# Fitting a nanobody to the side of a helix bundle

A helical surface that mixes hydrophobic, polar and charged side chains poses a chemical problem: a binder must cover the nonpolar parts while leaving each polar group either a partner or access to water. Here that surface belongs to a four helix bundle protein from Persicimonas caeni, and the binder is a nanobody (VHH).

Target sequence: MRYKRKYTRPHENWVIWKLAMTLCGLTYRITKQIPRDEMWGLQSQMRRAAVSIPSYIAEGAAKGTSRQLRKFLYDSRASLSELETQLKICDDIGFIHAKDIDSAYRVIDNLSPALQAFITSVEGQIKT

Starting nanobody: EVQLVESGGGLVQAGGSLRLSCVASGIDISGDLMAWYRQPPGNERDWVATIYDGETFYADSVKGRFTVSRDNAKNTLYLQMNSLEPEDTATYYCWDLEEDIWGQGTLVTVSS

The two are predicted to dock like this:
């Protein structure tokens, strides 16, 4: 039986956070295929980018204004773009099997437009 | 056995409408993140729309024309497609994130 937390944060109900957490877990699993020589290189960089995506969402959600939330959502989007590029590199080099690259892109297909829609909504709340 | 089965595809004139269904069996899709994809002839599978916990998101090419919805009592995902264009011609697939499974697809052909 898993320990049940007393409180859940509002961002834990957001589709962008759920997708980002899924992508993070998937990235850790598939980057095990990367050669050991890259443990402190590409593997480490990809895992850091993957962790940053949901982390920036959570940090932005904890801030007190829509302007601060937008800032961290931009940082999350930038980390997603970085990870997309790193997945392309792994695909081109052949470090990760094509089916696993495809699985990551399926999650990104859903995350990227959801994140953009969320940013657009937040931007609407800021503009006067 | 966990299955998704799409239906409702067919031939339709440009400007017409279709409603696609994706019936799930072997799982309860209530609350799952689910998506519609489409594969145009000779092309890659493209994302169309996503539904999760009452929120919906759409590809720019279908926004305002397509509506994704879910009927939990029937364990069914829907895609209402309006103002169809020849570029919407594709095989449409539903996808469930939690199980990472696809349906077999349903063909939509939009004639000009």
């Amino acid at each position: 039986m898993r320990y049940k937390r007393k409180y859940t944060r509002p961002h834990e109900n957001w589709v962008i956070w759920k997708l980002a957490m899924t992508l993070c877990g998937l990235t850790y699993r598939i980057t095990k295929q990367i050669p050991r020589d890259e443990m402190w290189g590409l593997q480490s960089q990809m895992r850091r980018a993957a962790v940053s995506i949901p982390s920036y969402i959570a940090e932005g959600a904890a801030k007190g204004t829509s302007r601060q939330l937008r800032k961290f959502l931009y940082d999350s989007r930038a980390s997603l773009s970085e990870l997309e590029t790193q997945l392309k590199i792994c695909d081109d080099i052949g470090f990760i099997h094509a089916k696993d690259i495809d699985s990551a892109y399926r999650v990104i297909d859903n995350l990227s437009p959801a994140l953009q829609a969320f940013i657009t909504s937040v931007e609407g709340q800021i503009k006067t | 056995e966990v299955q998704l089965v799409e239906s409702g595809g067919g031939l339709v004139q440009a400007g017409g409408s279709l409603r696609l269904s994706c019936v799930a069996s072997g799982i309860d899709i209530s609350g799952d993140l689910m998506a519609w994809y489409r594969q145009p002839p000779g092309n890659e599978r493209d994302w169309v729309a996503t539904i999760y916990d009452g929120e919906t998101f759409y590809a720019d090419s279908v926004k305002g024309r397509f509506t994704v919805s879910r009927d939990n009592a029937k364990n069914t995902l829907y895609l209402q497609m309006n103002s169809l264009e020849p570029e919407d011609t594709a095989t449409y697939y539903c996808w469930d994130l939690e199980e990472d499974i696809w349906g077999q697809g349903t063909l939509v052909t939009v004639s000009s």

Every structure and binding outcome here comes from computation, not experiment. Residues are numbered sequentially along each chain, with no antibody numbering scheme.

In the starting model, binder L33 in CDR1 rests on target L19. In CDR2, Y52 lies against target V15 and K18, and F57 covers target V15, A114 and A117. In CDR3, E98 and D100 form salt bridges with target K18 and R106, respectively, and binder W95 and W102 also pack against that arginine. Binder Y37, W47 and T50 meet the region around target D109, N110 and P113.

Each trial makes one replacement in the parent sequence, meaning the best design so far, and is compared with it.

## The loops facing target V15, K18 and L19

Trial 1 makes the replacement L33→F, which is expected to hurt binding. Leucine meets target L19 in a simple aliphatic contact, whereas the phenylalanine variant cannot be placed reliably on the target. The ring may be too bulky for this space, although no dependable structure shows a clash.

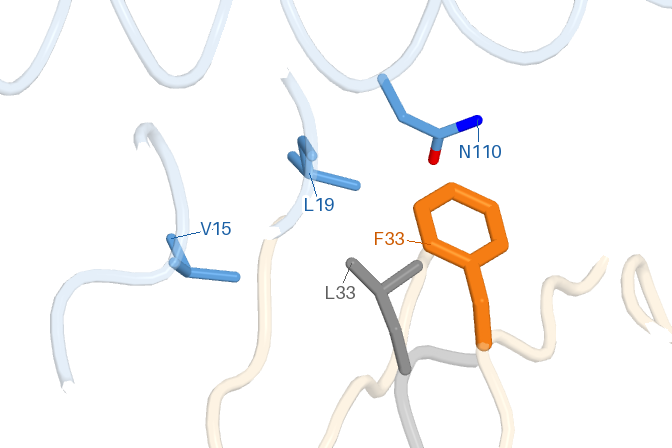
L33→F is shown with the old side chain in gray, the new one in orange, and target V15, L19 and N110 in blue. Dashes in these pictures mark polar contacts in a single prediction; the discussion ignores those that don't recur across predictions.

In trial 2, L97→V in CDR3 is computed to be unfavorable. The leucine only grazes target L19, T22 and V107, and the valine variant has no trustworthy bound arrangement. Valine is shorter and branches closer to the backbone, so it plausibly falls short of a surface that leucine can just reach.

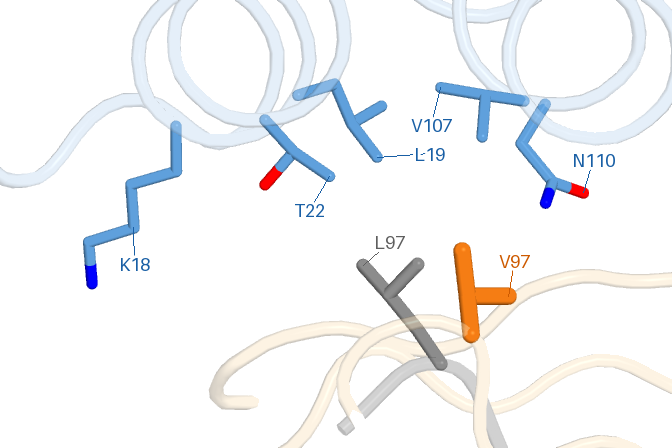
L97→V beside target K18, L19, T22, V107 and N110.

Trial 3 tries L97→T, and the predicted effect is negative. The model does not establish what becomes of leucine's marginal contacts. Threonine has roughly the shape of valine but carries a hydroxyl, so it may combine short reach with a poor match to target L19 and V107.

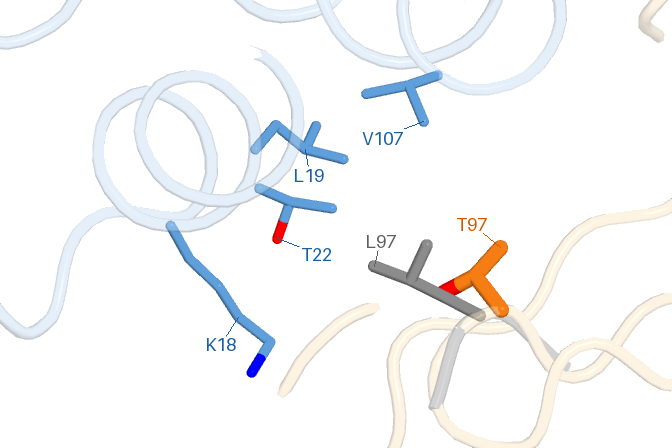
L97→T, laid onto the parent's pose, with target K18, L19, T22 and V107.

Y52→L in CDR2, trial 4, is predicted to destabilize the complex. Tyrosine offers a broad ring to target V15 and K18, a residue whose long hydrocarbon stem makes a useful packing surface. Leucine remains hydrophobic but lacks both the flat face and the hydroxyl. Either loss could matter, as the variant's placement is unresolved.

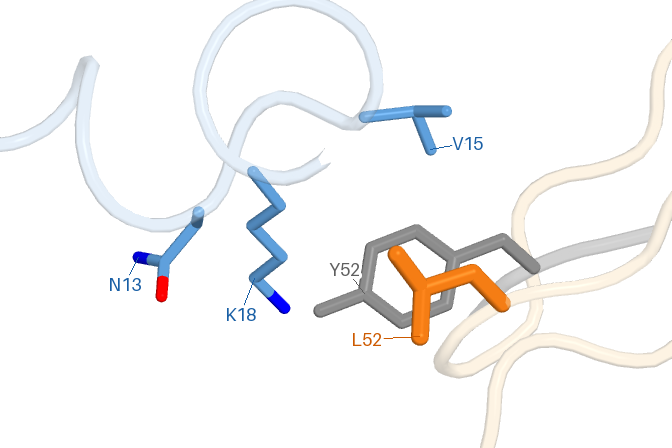
Y52→L near target N13, V15 and K18.

## The salt bridges to target K18 and R106

For E98→W in CDR3, trial 5, the predicted effect is negative. Glutamate pairs with the positive charge of target K18. Tryptophan can in principle lie along a lysine, but no convincing complex emerges here. A likely cost is the exchange of a charge partner for a large neutral ring.

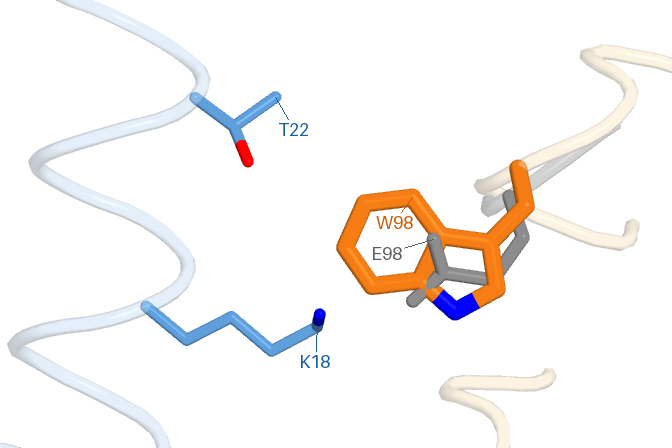
E98→W, superimposed on the parent's pose, with target K18 and T22.

Trial 6 turns to CDR2 with F57→M, which is expected to hurt. Phenylalanine spans target V15 on one helix and A114 and A117 on another. Methionine's contacts remain uncertain, but small side chains like these leave a shallow surface that a rigid ring probably covers better than a flexible chain.

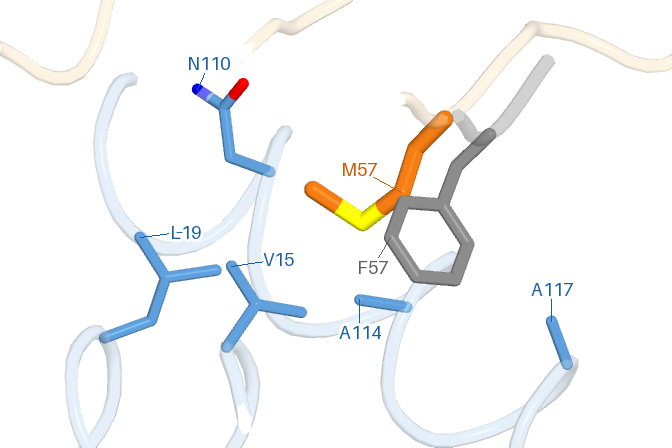
F57→M among target V15, L19, N110, A114 and A117.

The charge reversal D100→K in CDR3, trial 7, is computed to be unfavorable. Aspartate forms a salt bridge with target R106. The variant cannot be positioned with confidence, but in the original arrangement lysine would presumably replace attraction with repulsion. The starting design remains the parent sequence.

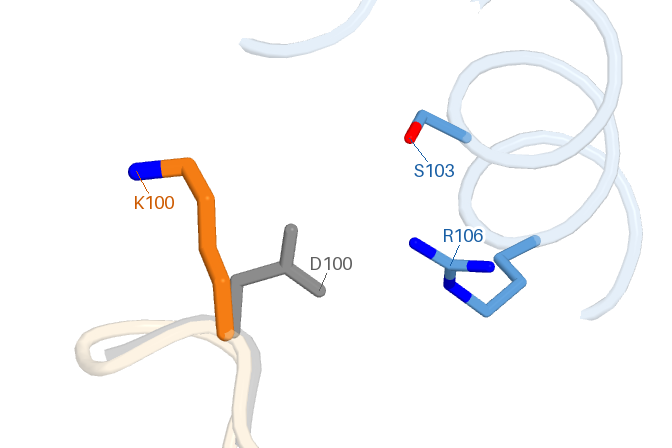
D100→K, laid onto the parent's pose, with target S103 and R106.

## CDR2 and the stretch from target N13 to K18

Trial 8 introduces E55→Q in CDR2, and it is predicted to stabilize the complex greatly. Glutamate only brushes target V15. Glutamine packs against that valine and hydrogen bonds to the backbone of target N13 and V15, while binder L97 gains packing against target T22.

The two side chains are nearly the same size, but a carboxylate can only accept hydrogen bonds, whereas an amide can also donate them. That versatility, with the lower cost of burying a neutral group, probably suits the exposed backbone. The Q55 design becomes the parent sequence.

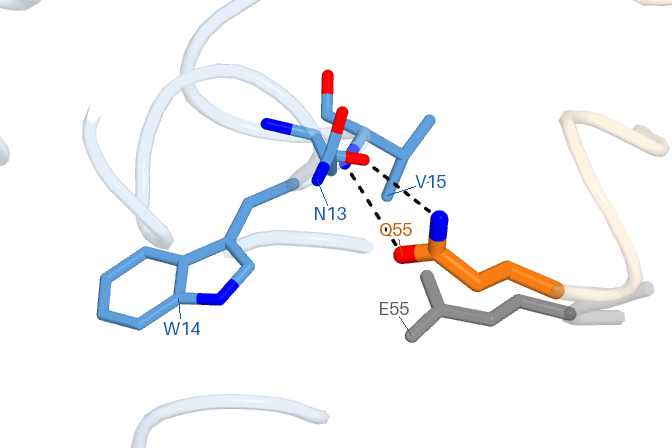
E55→Q alongside target N13, W14 and V15.

In trial 9, Y52→F is computed to be strongly unfavorable. In this parent sequence the tyrosine contacts target W14 as well as V15 and K18, while the phenylalanine variant has no well-defined position. Only the hydroxyl is removed, which suggests that it matters, though the parent's packing contacts do not explain why.

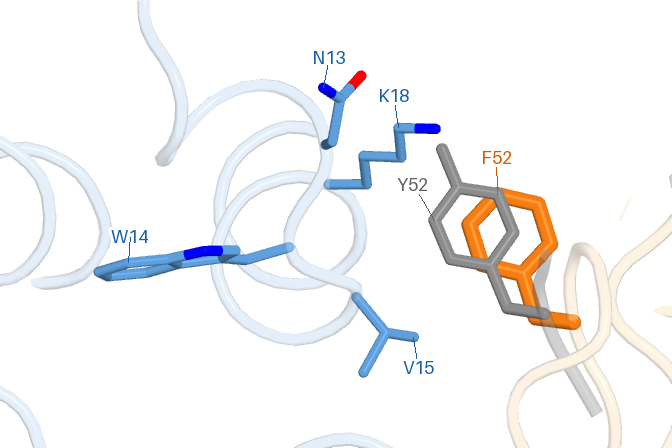
Y52→F with target N13, W14, V15 and K18.

## Packing against target R106, T22 and L19

W95→F in CDR3, trial 10, has a large negative predicted effect. Tryptophan lies against target R106, which the smaller ring hardly reaches. Binder Y37 also loses its hydrogen bond to target D109, and binder F57 and L97 lose their packing against target A117 and T22, respectively.

New contacts appear, from binder L33, W47 and F57 to target K18, N110 and L19 in that order, but they do not compensate. The large indole may both cover the arginine and help set how the whole nanobody sits.

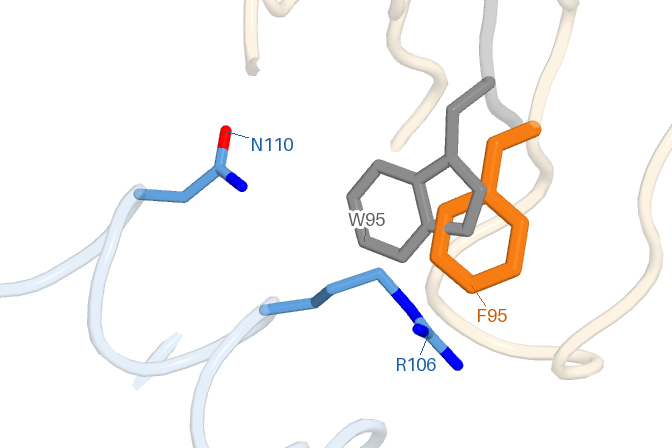
W95→F next to target R106 and N110.

Trial 11 tests L97→H, which is expected to hurt considerably. Leucine now rests against target T22, and histidine's contacts cannot be assigned reliably. A flat, polar imidazole is probably a poor substitute for an aliphatic group beside the threonine's methyl and the neighboring hydrophobic residues.

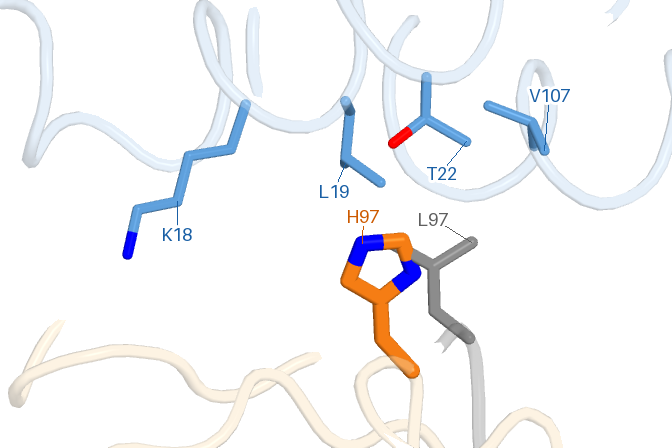
L97→H among target K18, L19, T22 and V107.

Trial 12 applies L33→F with Q55 now present, and the replacement is predicted to destabilize the complex severely. The parent's leucine still meets target L19, while the variant again yields no dependable arrangement. The new CDR2 hydrogen bonds apparently do not make a ring acceptable at this CDR1 position.

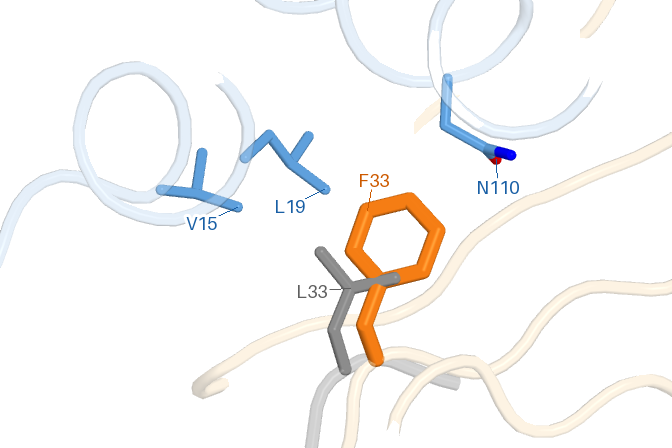
L33→F near target V15, L19 and N110.

## The helix face from target V15 to T22

With Y52→D in trial 13, the predicted effect is strongly negative. Aspartate keeps contact with target V15 and K18 and adds a salt bridge to the lysine, but gives up target W14. Binder Y37 loses its hydrogen bonds to target D109 and N110, and binder Q55 loses its bond to the backbone of target N13. Binder E44 also comes close to the like charge of target D102.

Added packing, of binder W47 against target N110 and binder L97 against target L19, does not offset this. The new ion pair seems to come at the price of a disturbed polar network across the interface.

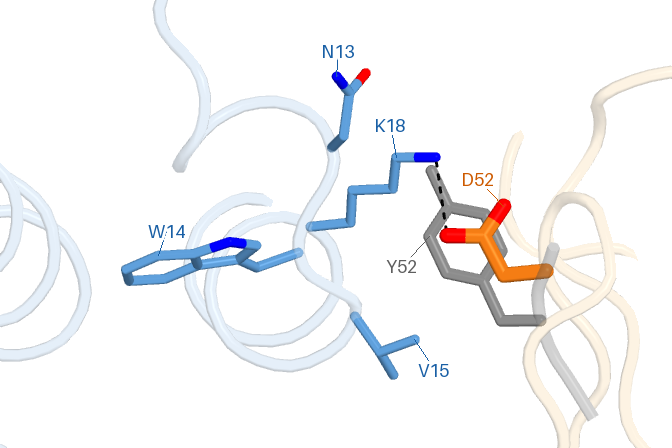
Y52→D beside target N13, W14, V15 and K18.

Q55→K, trial 14, is computed to be highly unfavorable. Glutamine's amide engages the backbone of target N13 and V15, and where the lysine variant would sit is unclear. Lysine can donate hydrogen bonds but cannot accept them, and its extra length and charge may fit poorly against that backbone.

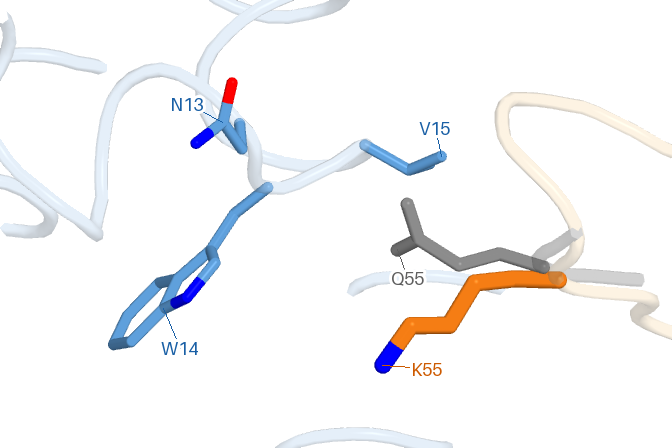
Q55→K with target N13, W14 and V15.

In trial 15, L97→F is expected to hurt badly. Leucine's contact with target T22 gives way to an uncertain complex. Since phenylalanine is also nonpolar, hydrophobicity alone appears insufficient here, and the size or rigidity of the ring may be the obstacle.

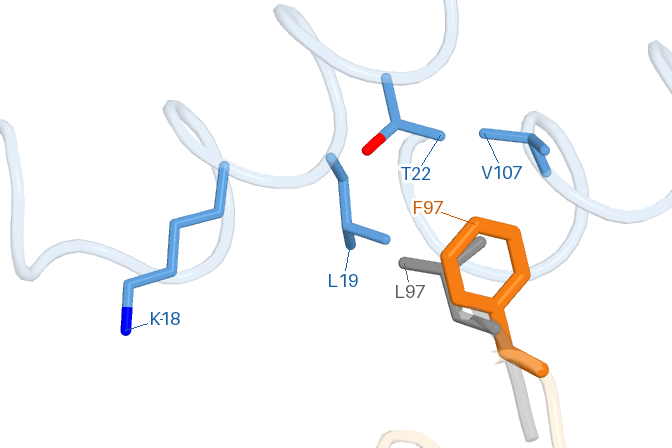
L97→F near target K18, L19, T22 and V107.

Trial 16 makes Y52→E, which is predicted to destabilize the complex greatly. Glutamate could in principle pair with target K18, but no reliable model supports that pairing. Like aspartate, it probably cannot replace the surface that tyrosine presents to target W14, V15 and K18.

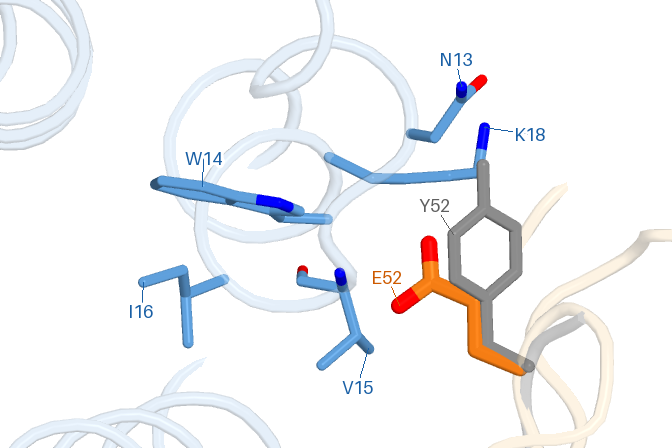
Y52→E, superimposed on the parent's pose, with target N13, W14, V15, I16 and K18.

For Q55→L in trial 17, the predicted effect is large and negative. Leucine might suit target V15 as a packing partner, but its side chain cannot reproduce glutamine's hydrogen bonds to the target backbone. Although the variant's geometry is unresolved, the comparison with glutamate and lysine points to the neutral amide as the useful feature.

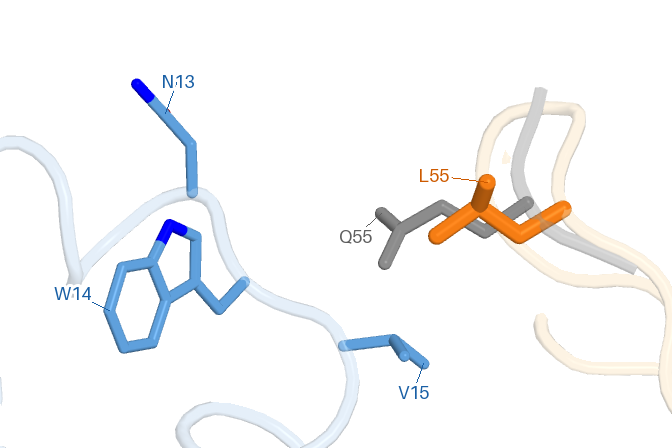
Q55→L alongside target N13, W14 and V15.

Trial 18 makes L33→V in CDR1, and it is expected to help. Leucine packs against target L19, while valine keeps that contact and adds target K18. A shorter side chain can thus gain a neighbor, perhaps because its compact shape lets the loop settle closer to the helix. That reading also fits the results with bulky phenylalanine. V33 joins Q55 in the parent sequence.

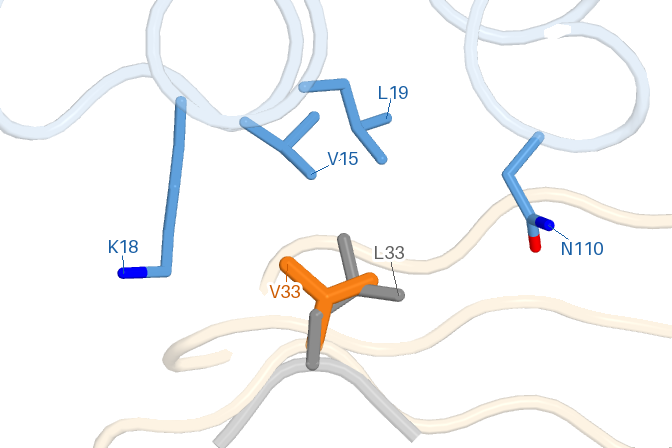
L33→V among target V15, K18, L19 and N110.

In trial 19, L97→F on this new parent sequence is computed to be strongly unfavorable. Leucine here lies against both target L19 and T22, and the phenylalanine variant again cannot be placed with any assurance. Shrinking binder position 33 does not appear to create usable room for a ring at position 97.

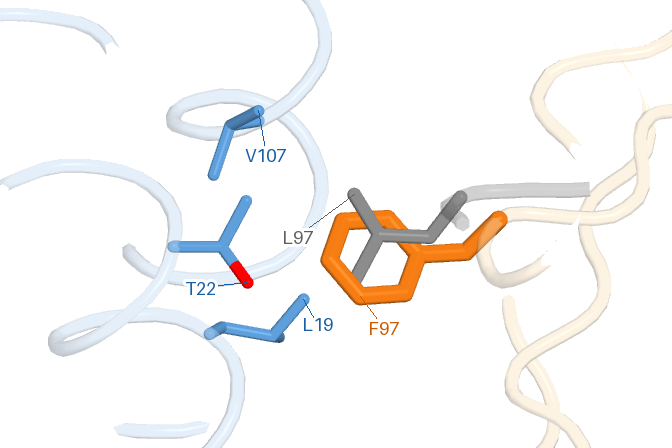
L97→F beside target L19, T22 and V107.

## The whole interface

The best design overall comes from trial 18 and carries E55→Q and L33→V. It is predicted to bind far better than the starting nanobody, with moderate confidence in its modelled interface.

Final nanobody: EVQLVESGGGLVQAGGSLRLSCVASGIDISGDVMAWYRQPPGNERDWVATIYDGQTFYADSVKGRFTVSRDNAKNTLYLQMNSLEPEDTATYYCWDLEEDIWGQGTLVTVSS

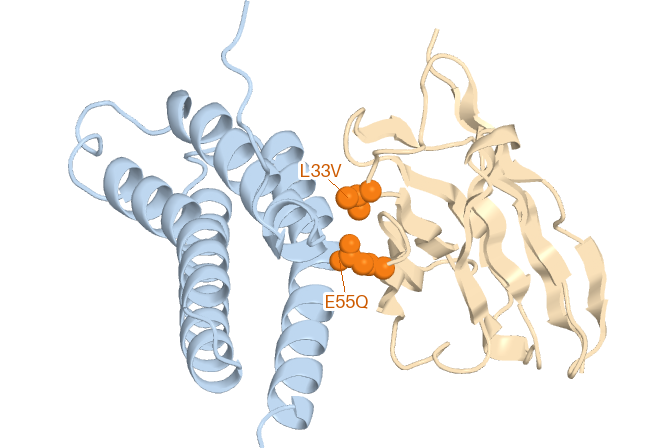
The whole final complex, with the target in pale blue, the binder in pale orange, and the side chains changed by L33→V and E55→Q as orange spheres.

Along the target stretch from N13 to T22, the predictions favor closely matched shape and hydrogen bonding. Binder position 55 is best served by a neutral amide facing the target backbone, position 33 by a compact valine against target K18 and L19, and position 97 by leucine against target L19 and T22. Tyrosine is preferred at binder position 52, over target V15 and K18, and phenylalanine at 57, where it links target V15 to A114, A117 and F118.

For the target's positive charges, the predictions favor acids at binder positions 98 and 100, opposite target K18 and R106, with tryptophan at 95 against the arginine. Binder Y37, W47 and T50 hydrogen bond to target N110, and binder W102 adds packing against target R106, though no trial tests these positions directly.

The computed results argue against rings at binder position 33, rings or shorter side chains at 97, charged or purely nonpolar groups at 55, and giving up either acid. They also disfavor trimming the aromatics at 52, 57 and 95, even when the exchange offers a new salt bridge.